The binder, a nanobody, covered a patch of helices and neighbouring loops on a Rap1a immunity protein domain-containing protein from Massilia horti. That surface mixed acidic, basic and aromatic side chains. All structures and binding outcomes here were estimated by computation and have not been measured.

Target sequence: MIFGLLVVVGGYAAGAGKTILFPPQLSSTDFVRQWRGAPGFPADWPPRVQGDKAYAEGYLAAVVDLTQGTKWCSPAQMEPGERDDRVIYAVEKSPTNTNAAKALLDQYVARFPCQ

Starting nanobody sequence: QVQLVESGGGLVQPGGSLRLSCAASGFTLSDGSIGWYRQAPGKQRELVARFYRSGSTYYADSVKGRFTISGDNAKNTVYLQMNSLKPEDTAVYYCNAKRYDPDDFFSSNDYWGQGTQVTVSS

Backbone model:
Amino acid sequence: MIFGLLVVVGGYAAGAGKTILFPPQLSSTDFVRQWRGAPGFPADWPPRVQGDKAYAEGYLAAVVDLTQGTKWCSPAQMEPGERDDRVIYAVEKSPTNTNAAKALLDQYVARFPCQ
Amino acid sequence: QVQLVESGGGLVQPGGSLRLSCAASGFTLSDGSIGWYRQAPGKQRELVARFYRSGSTYYADSVKGRFTISGDNAKNTVYLQMNSLKPEDTAVYYCNAKRYDPDDFFSSNDYWGQGTQVTVSS
Repeated sequence: MIFGLLVVVGGYAAGAGKTILFPPQLSSTDFVRQWRGAPGFPADWPPRVQGDKAYAEGYLAAVVDLTQGTKWCSPAQMEPGERDDRVIYAVEKSPTNTNAAKALLDQYVARFPCQ
Repeated sequence: QVQLVESGGGLVQPGGSLRLSCAASGFTLSDGSIGWYRQAPGKQRELVARFYRSGSTYYADSVKGRFTISGDNAKNTVYLQMNSLKPEDTAVYYCNAKRYDPDDFFSSNDYWGQGTQVTVSS
């Protein structure tokens, strides 16, 4: 950092005058937007949109890794990716903008209870 | 009535590229997902890639890094960009739309296109 101030958060560093210094709590509305990306092929997206998508993918992976098998159980018969798609779509249609991890977990628990 | 029209198939040399298109009518991407299956002679039909309504994607291991799927909600069309094509990619490629059933969470209706031939040959 040329400005003499460096904020490092989990391998993410931000420079002056542009991006966030430290990722805040992610809102469910922002998660859905980042997950969706943009029209067209990802390789043609602006680098910021590509980075946001990668962030959202890691974010979801962490929620699933922490909670699957304890808070909710993955369905035995569902095509690859459909489980997560159905959860994210439900979060998108929710009228409440809240913490993204909470919104996602609530949908996994509601839709895929353990037997 | 759901109709799926594939285009973009053809003959290409190994290492070449093709772009497949699937234009949907009577179905929108918000209804579920649209994907590509392929069937080579003497083999079972296999899922290659799928684009979900949320923006999620799926790729078979055999095509990861070479194929890219994308959707255009405005045109109600899903594209499959196929790069670095190999002879083993030779198959009939079928567009499939999966409409989720709002009354049965584990049920869906499948709709199929007519298929488009992709041939990778030297």

Residues are numbered sequentially along each chain, without an antibody numbering scheme. At the start, the binder's CDR2 loop lay against target W35, R36 and the stretch from E79 to Y89. CDR3 reached target R86, R111 and F112, while the framework rested on target F41. Each variant was made by editing the best design so far, called the parent.

## Variant 1: G55I and F105D

The G55I and F105D variant was predicted to bind the target worse. In CDR2, binder I55 kept glycine's backbone hydrogen bond to target K53 and added packing on target P42 and W45. In CDR3, D105 gave up phenylalanine's packing on target F112 but formed salt bridges with target R86 and R111. Neighbouring binder S56 lost its hydrogen bond to target W35, and the framework lost some contact with target F41, which may have outweighed the gains.

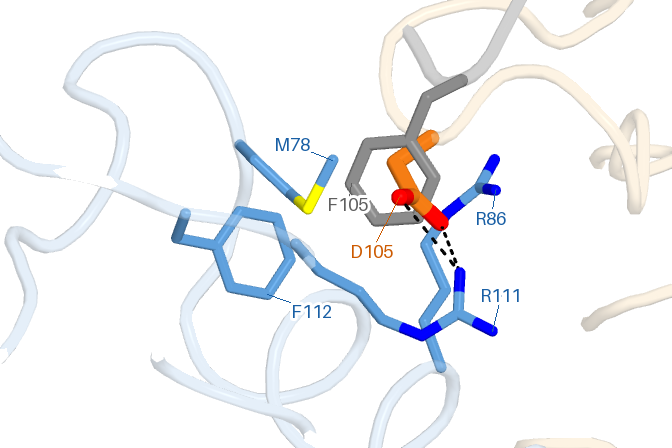
F105D is shown with target M78, R86, R111 and F112, with the old side chain gray, the new one orange and target residues blue. Here and below, any dashes link polar atoms that lie close in one sampled model; the description keeps to bonds found in a majority of the models.

## Variant 2: R53K and F105E

Within the binder, R53K and F105E increased the predicted affinity. In CDR2, binder K53 kept its backbone hydrogen bond to target R36 and its packing on target Y89, but lost arginine's salt bridge to target D85. Binder E105 traded aromatic packing on target F112 for a salt bridge with target R111. An acid plausibly suited this basic corner, although the variant carrying aspartate there had fared worse. Both edits entered the parent.

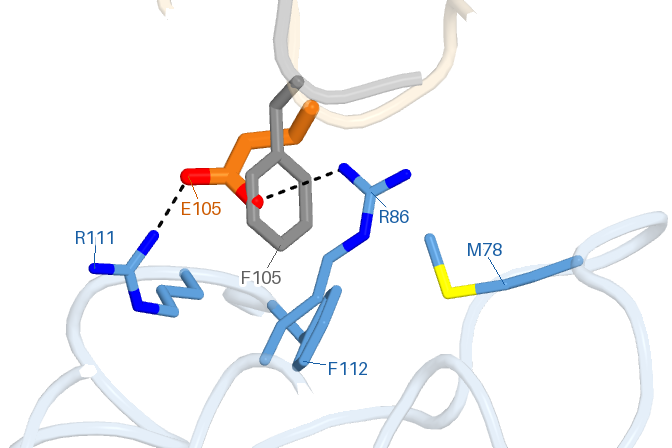
F105E is shown with target M78, R86, R111 and F112.

## Variant 3: S56H and K98H

Binding was modelled for S56H with K98H, and it suffered badly. No reliable bound arrangement emerged. In the parent, binder S56 had hydrogen-bonded to target W35, and K98 in CDR3 had paired with target E79. Histidine may have been too bulky for the first site and, being mostly uncharged, a poor substitute at the second.

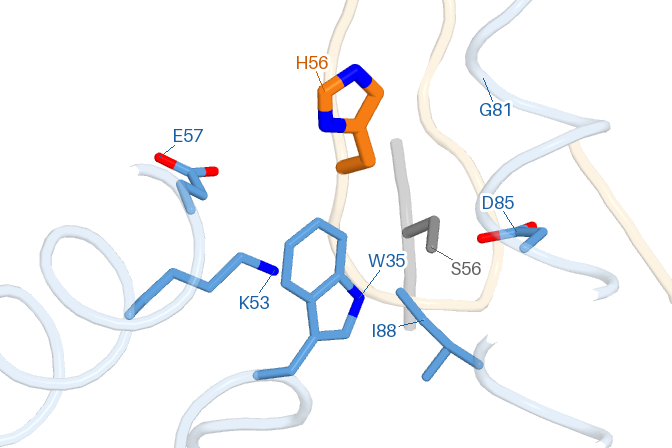
S56H is shown with target W35, K53, E57, G81, D85 and I88.

## Variant 4: S56W and D104W

Versus the parent, the S56W and D104W variant was predicted to be a far weaker binder. It too could not be placed confidently on the target. Binder D104 in CDR3 had made no consistent contact, whereas S56 had sat directly against target W35. Crowding at 56 was therefore the simpler inference, though an effect on the shape of CDR3 remained possible.

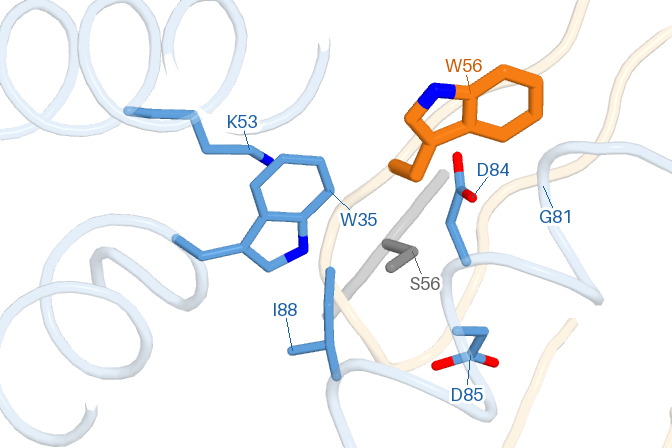
S56W is shown with target W35, K53, G81, D84, D85 and I88.

## Variant 5: S30P and K98R

With S30P and K98R, the binder was expected to hold the target far less well. In CDR1, S30 had only grazed target Y89, and proline made no lasting contact. Binder R98 formed salt bridges with target E79 and E82, where lysine had paired with E79. However, the binder shifted, and its S56 lost the hydrogen bond to target W35. Favourable charge pairing evidently did not guarantee a better overall fit.

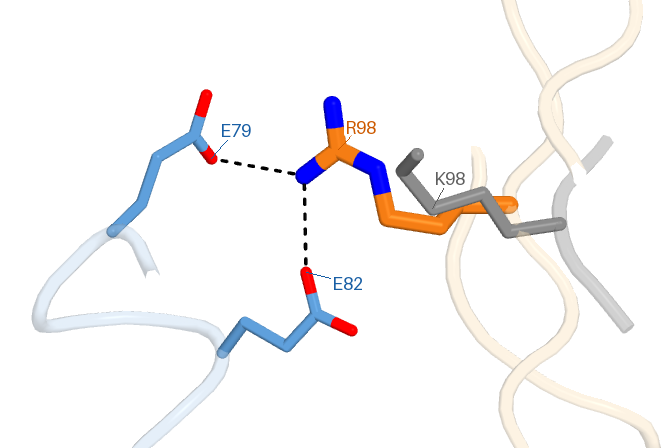
K98R is shown with target E79 and E82.

## Variant 6: Y52R and Y58K

The CDR2 edits Y52R and Y58K sharply decreased the computed affinity. The model found no dependable docking position. Binder Y52 had lain across target G81, E82 and D85 and hydrogen-bonded to the backbone there, while Y58 had rested on target P80. Positive charges might seem apt near these acids, but flexible side chains perhaps could not replace the flat rings.

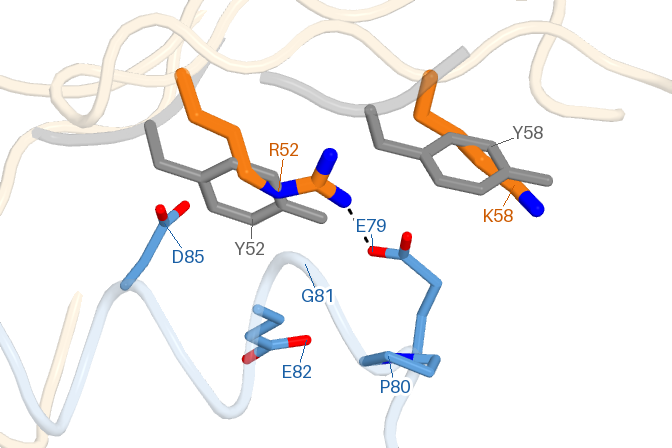
Y52R and Y58K are shown with target E79, P80, G81, E82 and D85.

## Variant 7: Y52N and F106S

Binding was computed for Y52N with F106S, and it stayed about the same. Binder N52 retained only the packing on target G81. In CDR3, S106 lost phenylalanine's contacts with target P75, M78 and F112. The binder moved, bringing its L29 and F51 onto target F41, which may have compensated. The parent was kept.

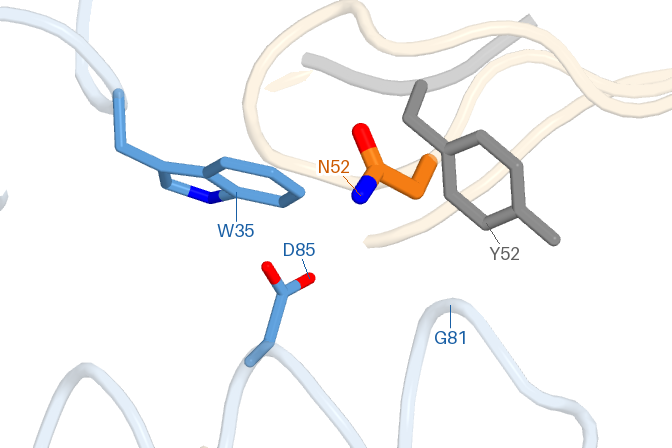
Y52N is shown with target W35, G81 and D85, with the old binder laid onto the new pose.

## Variant 8: G55S and P102D

Compared with the parent, the G55S and P102D variant was predicted to be the stronger binder. Binder G55 had only brushed the target, whereas serine packed against target R36 and hydrogen-bonded to it. In CDR3, P102 had made no regular contact, but D102 formed a backbone hydrogen bond with target R111. Binder S56 and Y100 gained hydrogen bonds to target D85, although E105 lost its salt bridge. A small hydroxyl group seemed to suit position 55, but the credit could not be divided. Both edits were carried forward.

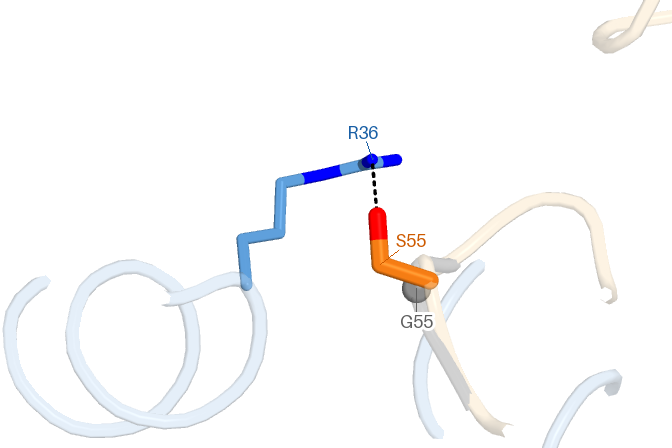
G55S is shown with target R36.

## Variant 9: Y52R and E105W

The Y52R and E105W variant was predicted to bind far worse. Binder R52 formed salt bridges with target E79 and D85 but lost tyrosine's packing on target E82. Tryptophan at 105, like the glutamate in this parent, made only glancing contact. The binder shifted, and its K53 lost backbone hydrogen bonds to target R36 and D85, suggesting that CDR2 had been unseated.

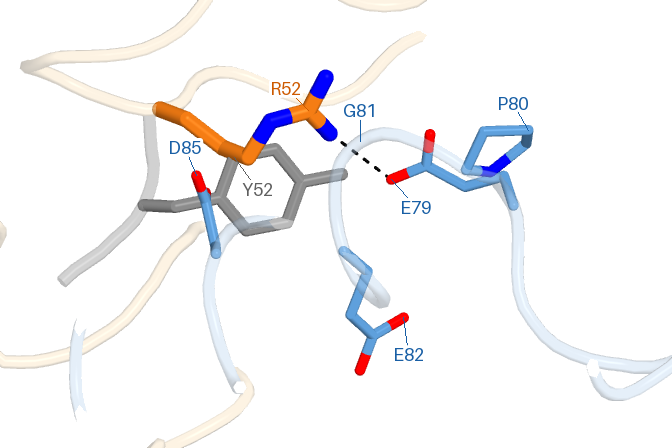
Y52R is shown with target E79, P80, G81, E82 and D85.

## Variant 10: R50E and Y58F

In the binder's CDR2, R50E and Y58F greatly lowered the expected affinity. No convincing complex was found. Binder R50 had formed a salt bridge with target E79, so glutamate probably turned attraction into repulsion. Binder Y58 had no persistent contact in this parent, making the loss of its hydroxyl the less obvious cause.

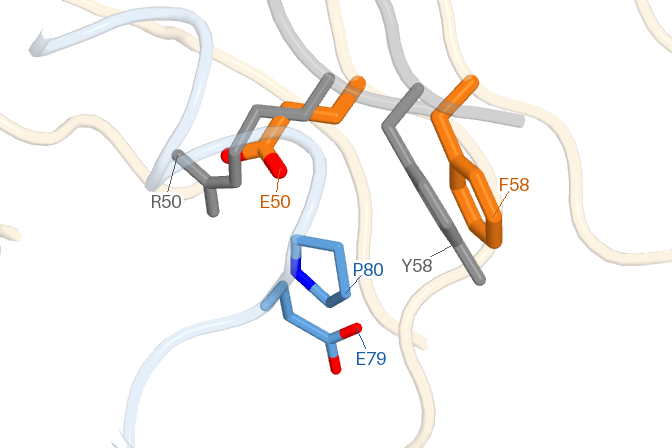
Y58F and R50E are shown with target E79 and P80.

## Variant 11: S55K and Y58N

Binding was estimated for S55K with Y58N, and it fell steeply. Binder K55 still packed on target R36 but lost serine's hydrogen bond, and it put a positive charge beside another, which was probably unfavourable. Binder S56 also lost its hydrogen bond to target D85. At 58, asparagine just skimmed target E79, where tyrosine had made no firm contact.

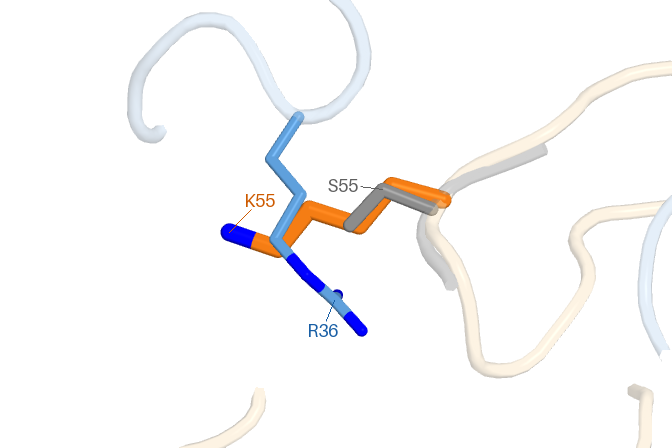
S55K is shown with target R36.

## Variant 12: K53V and K98R

Against the parent, the K53V and K98R variant was modelled as a much weaker binder. Binder V53 preserved lysine's backbone hydrogen bonds to target R36 and D85 and its packing on target Y89. Binder R98 paired with target E79 and E82, which lysine had scarcely reached in this parent. Some framework packing on target F41 and P42 was lost, but the contacts did not explain so large a decline.

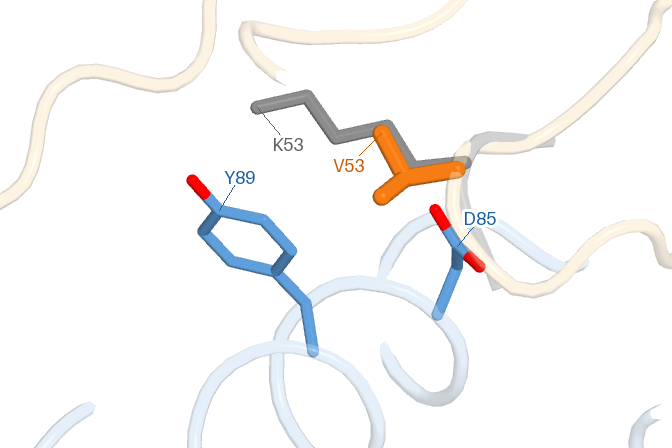
K53V is shown with target D85 and Y89.

## Variant 13: R50L and S55R

With R50L and S55R, the binder was predicted to bind worse. Binder L50 could not keep arginine's salt bridge to target E79. Binder R55 spread beyond serine's contact with target R36 to reach target A38, P39 and W45, but brought its charge close to that of R36. The binder changed position. Lost attraction and added repulsion could both have contributed.

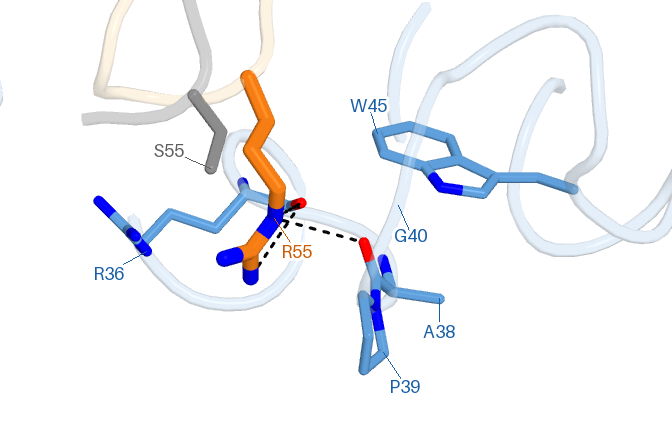
S55R is shown with target R36, A38, P39, G40 and W45.

## Variant 14: Y52F and K53M

Within CDR2, Y52F and K53M decreased the predicted affinity. Binder F52 stayed on target G81 and D85 but left E82. Binder M53 packed more broadly than lysine, adding target R36, D85 and I88, yet lost the backbone hydrogen bond to D85. The binder shifted and its S54 also lost hydrogen bonds to target D85, so extra packing may have displaced a useful polar network.

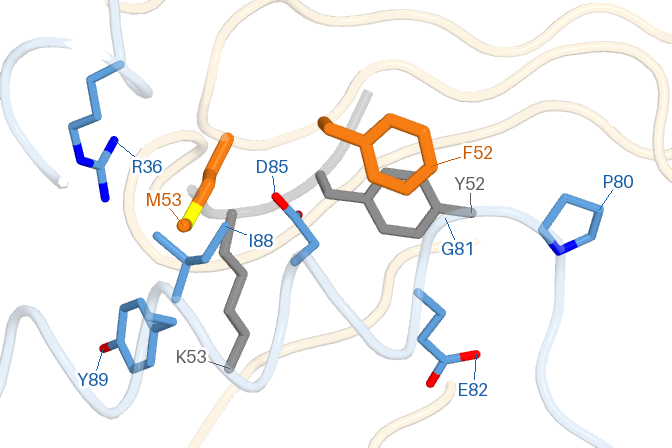
K53M and Y52F are shown with target R36, P80, G81, E82, D85, I88 and Y89.

## Variant 15: S54W and S56R

Binding was modelled for S54W with S56R, and it weakened greatly. Both binder serines had hydrogen-bonded to target D85, and S56 also to target W35. Binder W54 instead packed widely, including on target W35, R36 and Y89, while R56 paired with target D84. The serines' hydrogen bonds disappeared and the binder moved, probably because this part of CDR2 had little spare room.

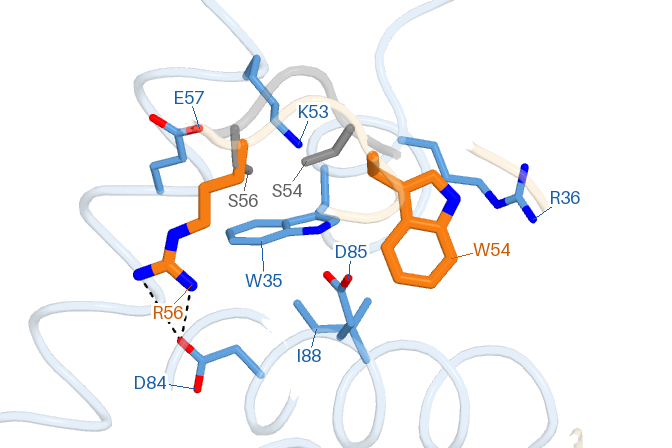
S54W and S56R are shown with target W35, R36, K53, E57, D84, D85 and I88, with the old binder laid onto the new pose.

## Variant 16: Y52F and K53R

Versus the parent, the Y52F and K53R variant was predicted to be the stronger binder. Binder F52 kept tyrosine's packing on target G81, E82 and D85. Binder R53 restored the starting salt bridge to target D85, although S56 and Y100 lost their hydrogen bonds to that residue. Variant 14 differed only in having methionine at 53, so arginine was the better choice beside F52, plausibly through its charge. Both edits were kept.

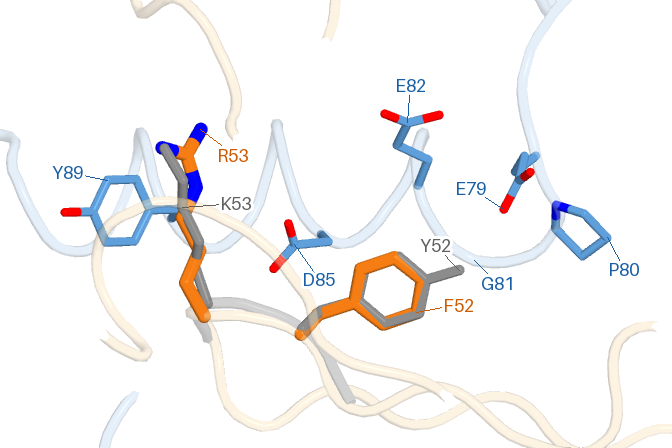
Y52F and K53R are shown with target E79, P80, G81, E82, D85 and Y89.

## The resulting design

Variant 16 was the best overall, with a confidently modelled interface and far better predicted binding than the start. It carried Y52F, G55S, P102D and F105E, with position 53 back to arginine.

Final nanobody sequence: QVQLVESGGGLVQPGGSLRLSCAASGFTLSDGSIGWYRQAPGKQRELVARFFRSSSTYYADSVKGRFTISGDNAKNTVYLQMNSLKPEDTAVYYCNAKRYDDDDEFSSNDYWGQGTQVTVSS

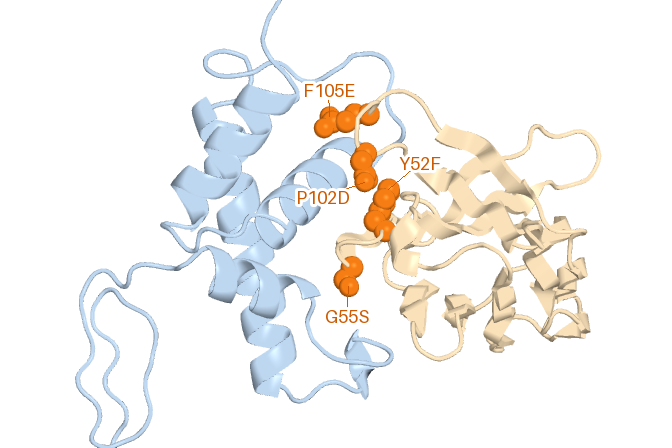
The whole final complex is shown with the target pale blue, the binder pale orange and side chains that differ from the start as orange spheres.

Because edits came in pairs, most preferences remained inferences. The predictions favoured an interface centred on CDR2: binder R50 paired with target E79, an aromatic ring at 52 over target G81 to D85, and a basic residue at 53, with arginine reaching target D85. They favoured small polar serines at binder 54 to 56, facing target D85, R36 and W35. In CDR3, the favoured design kept K98 beside target E79 and placed E105 against target R86 and R111, while its framework covered target F41.

The predictions argued against bulky side chains at binder 54 to 56, positive charge at 55 near target R36, and replacing binder R50 or Y58. Arginine at binder 52 or 98 was also disfavoured, even when it formed new salt bridges.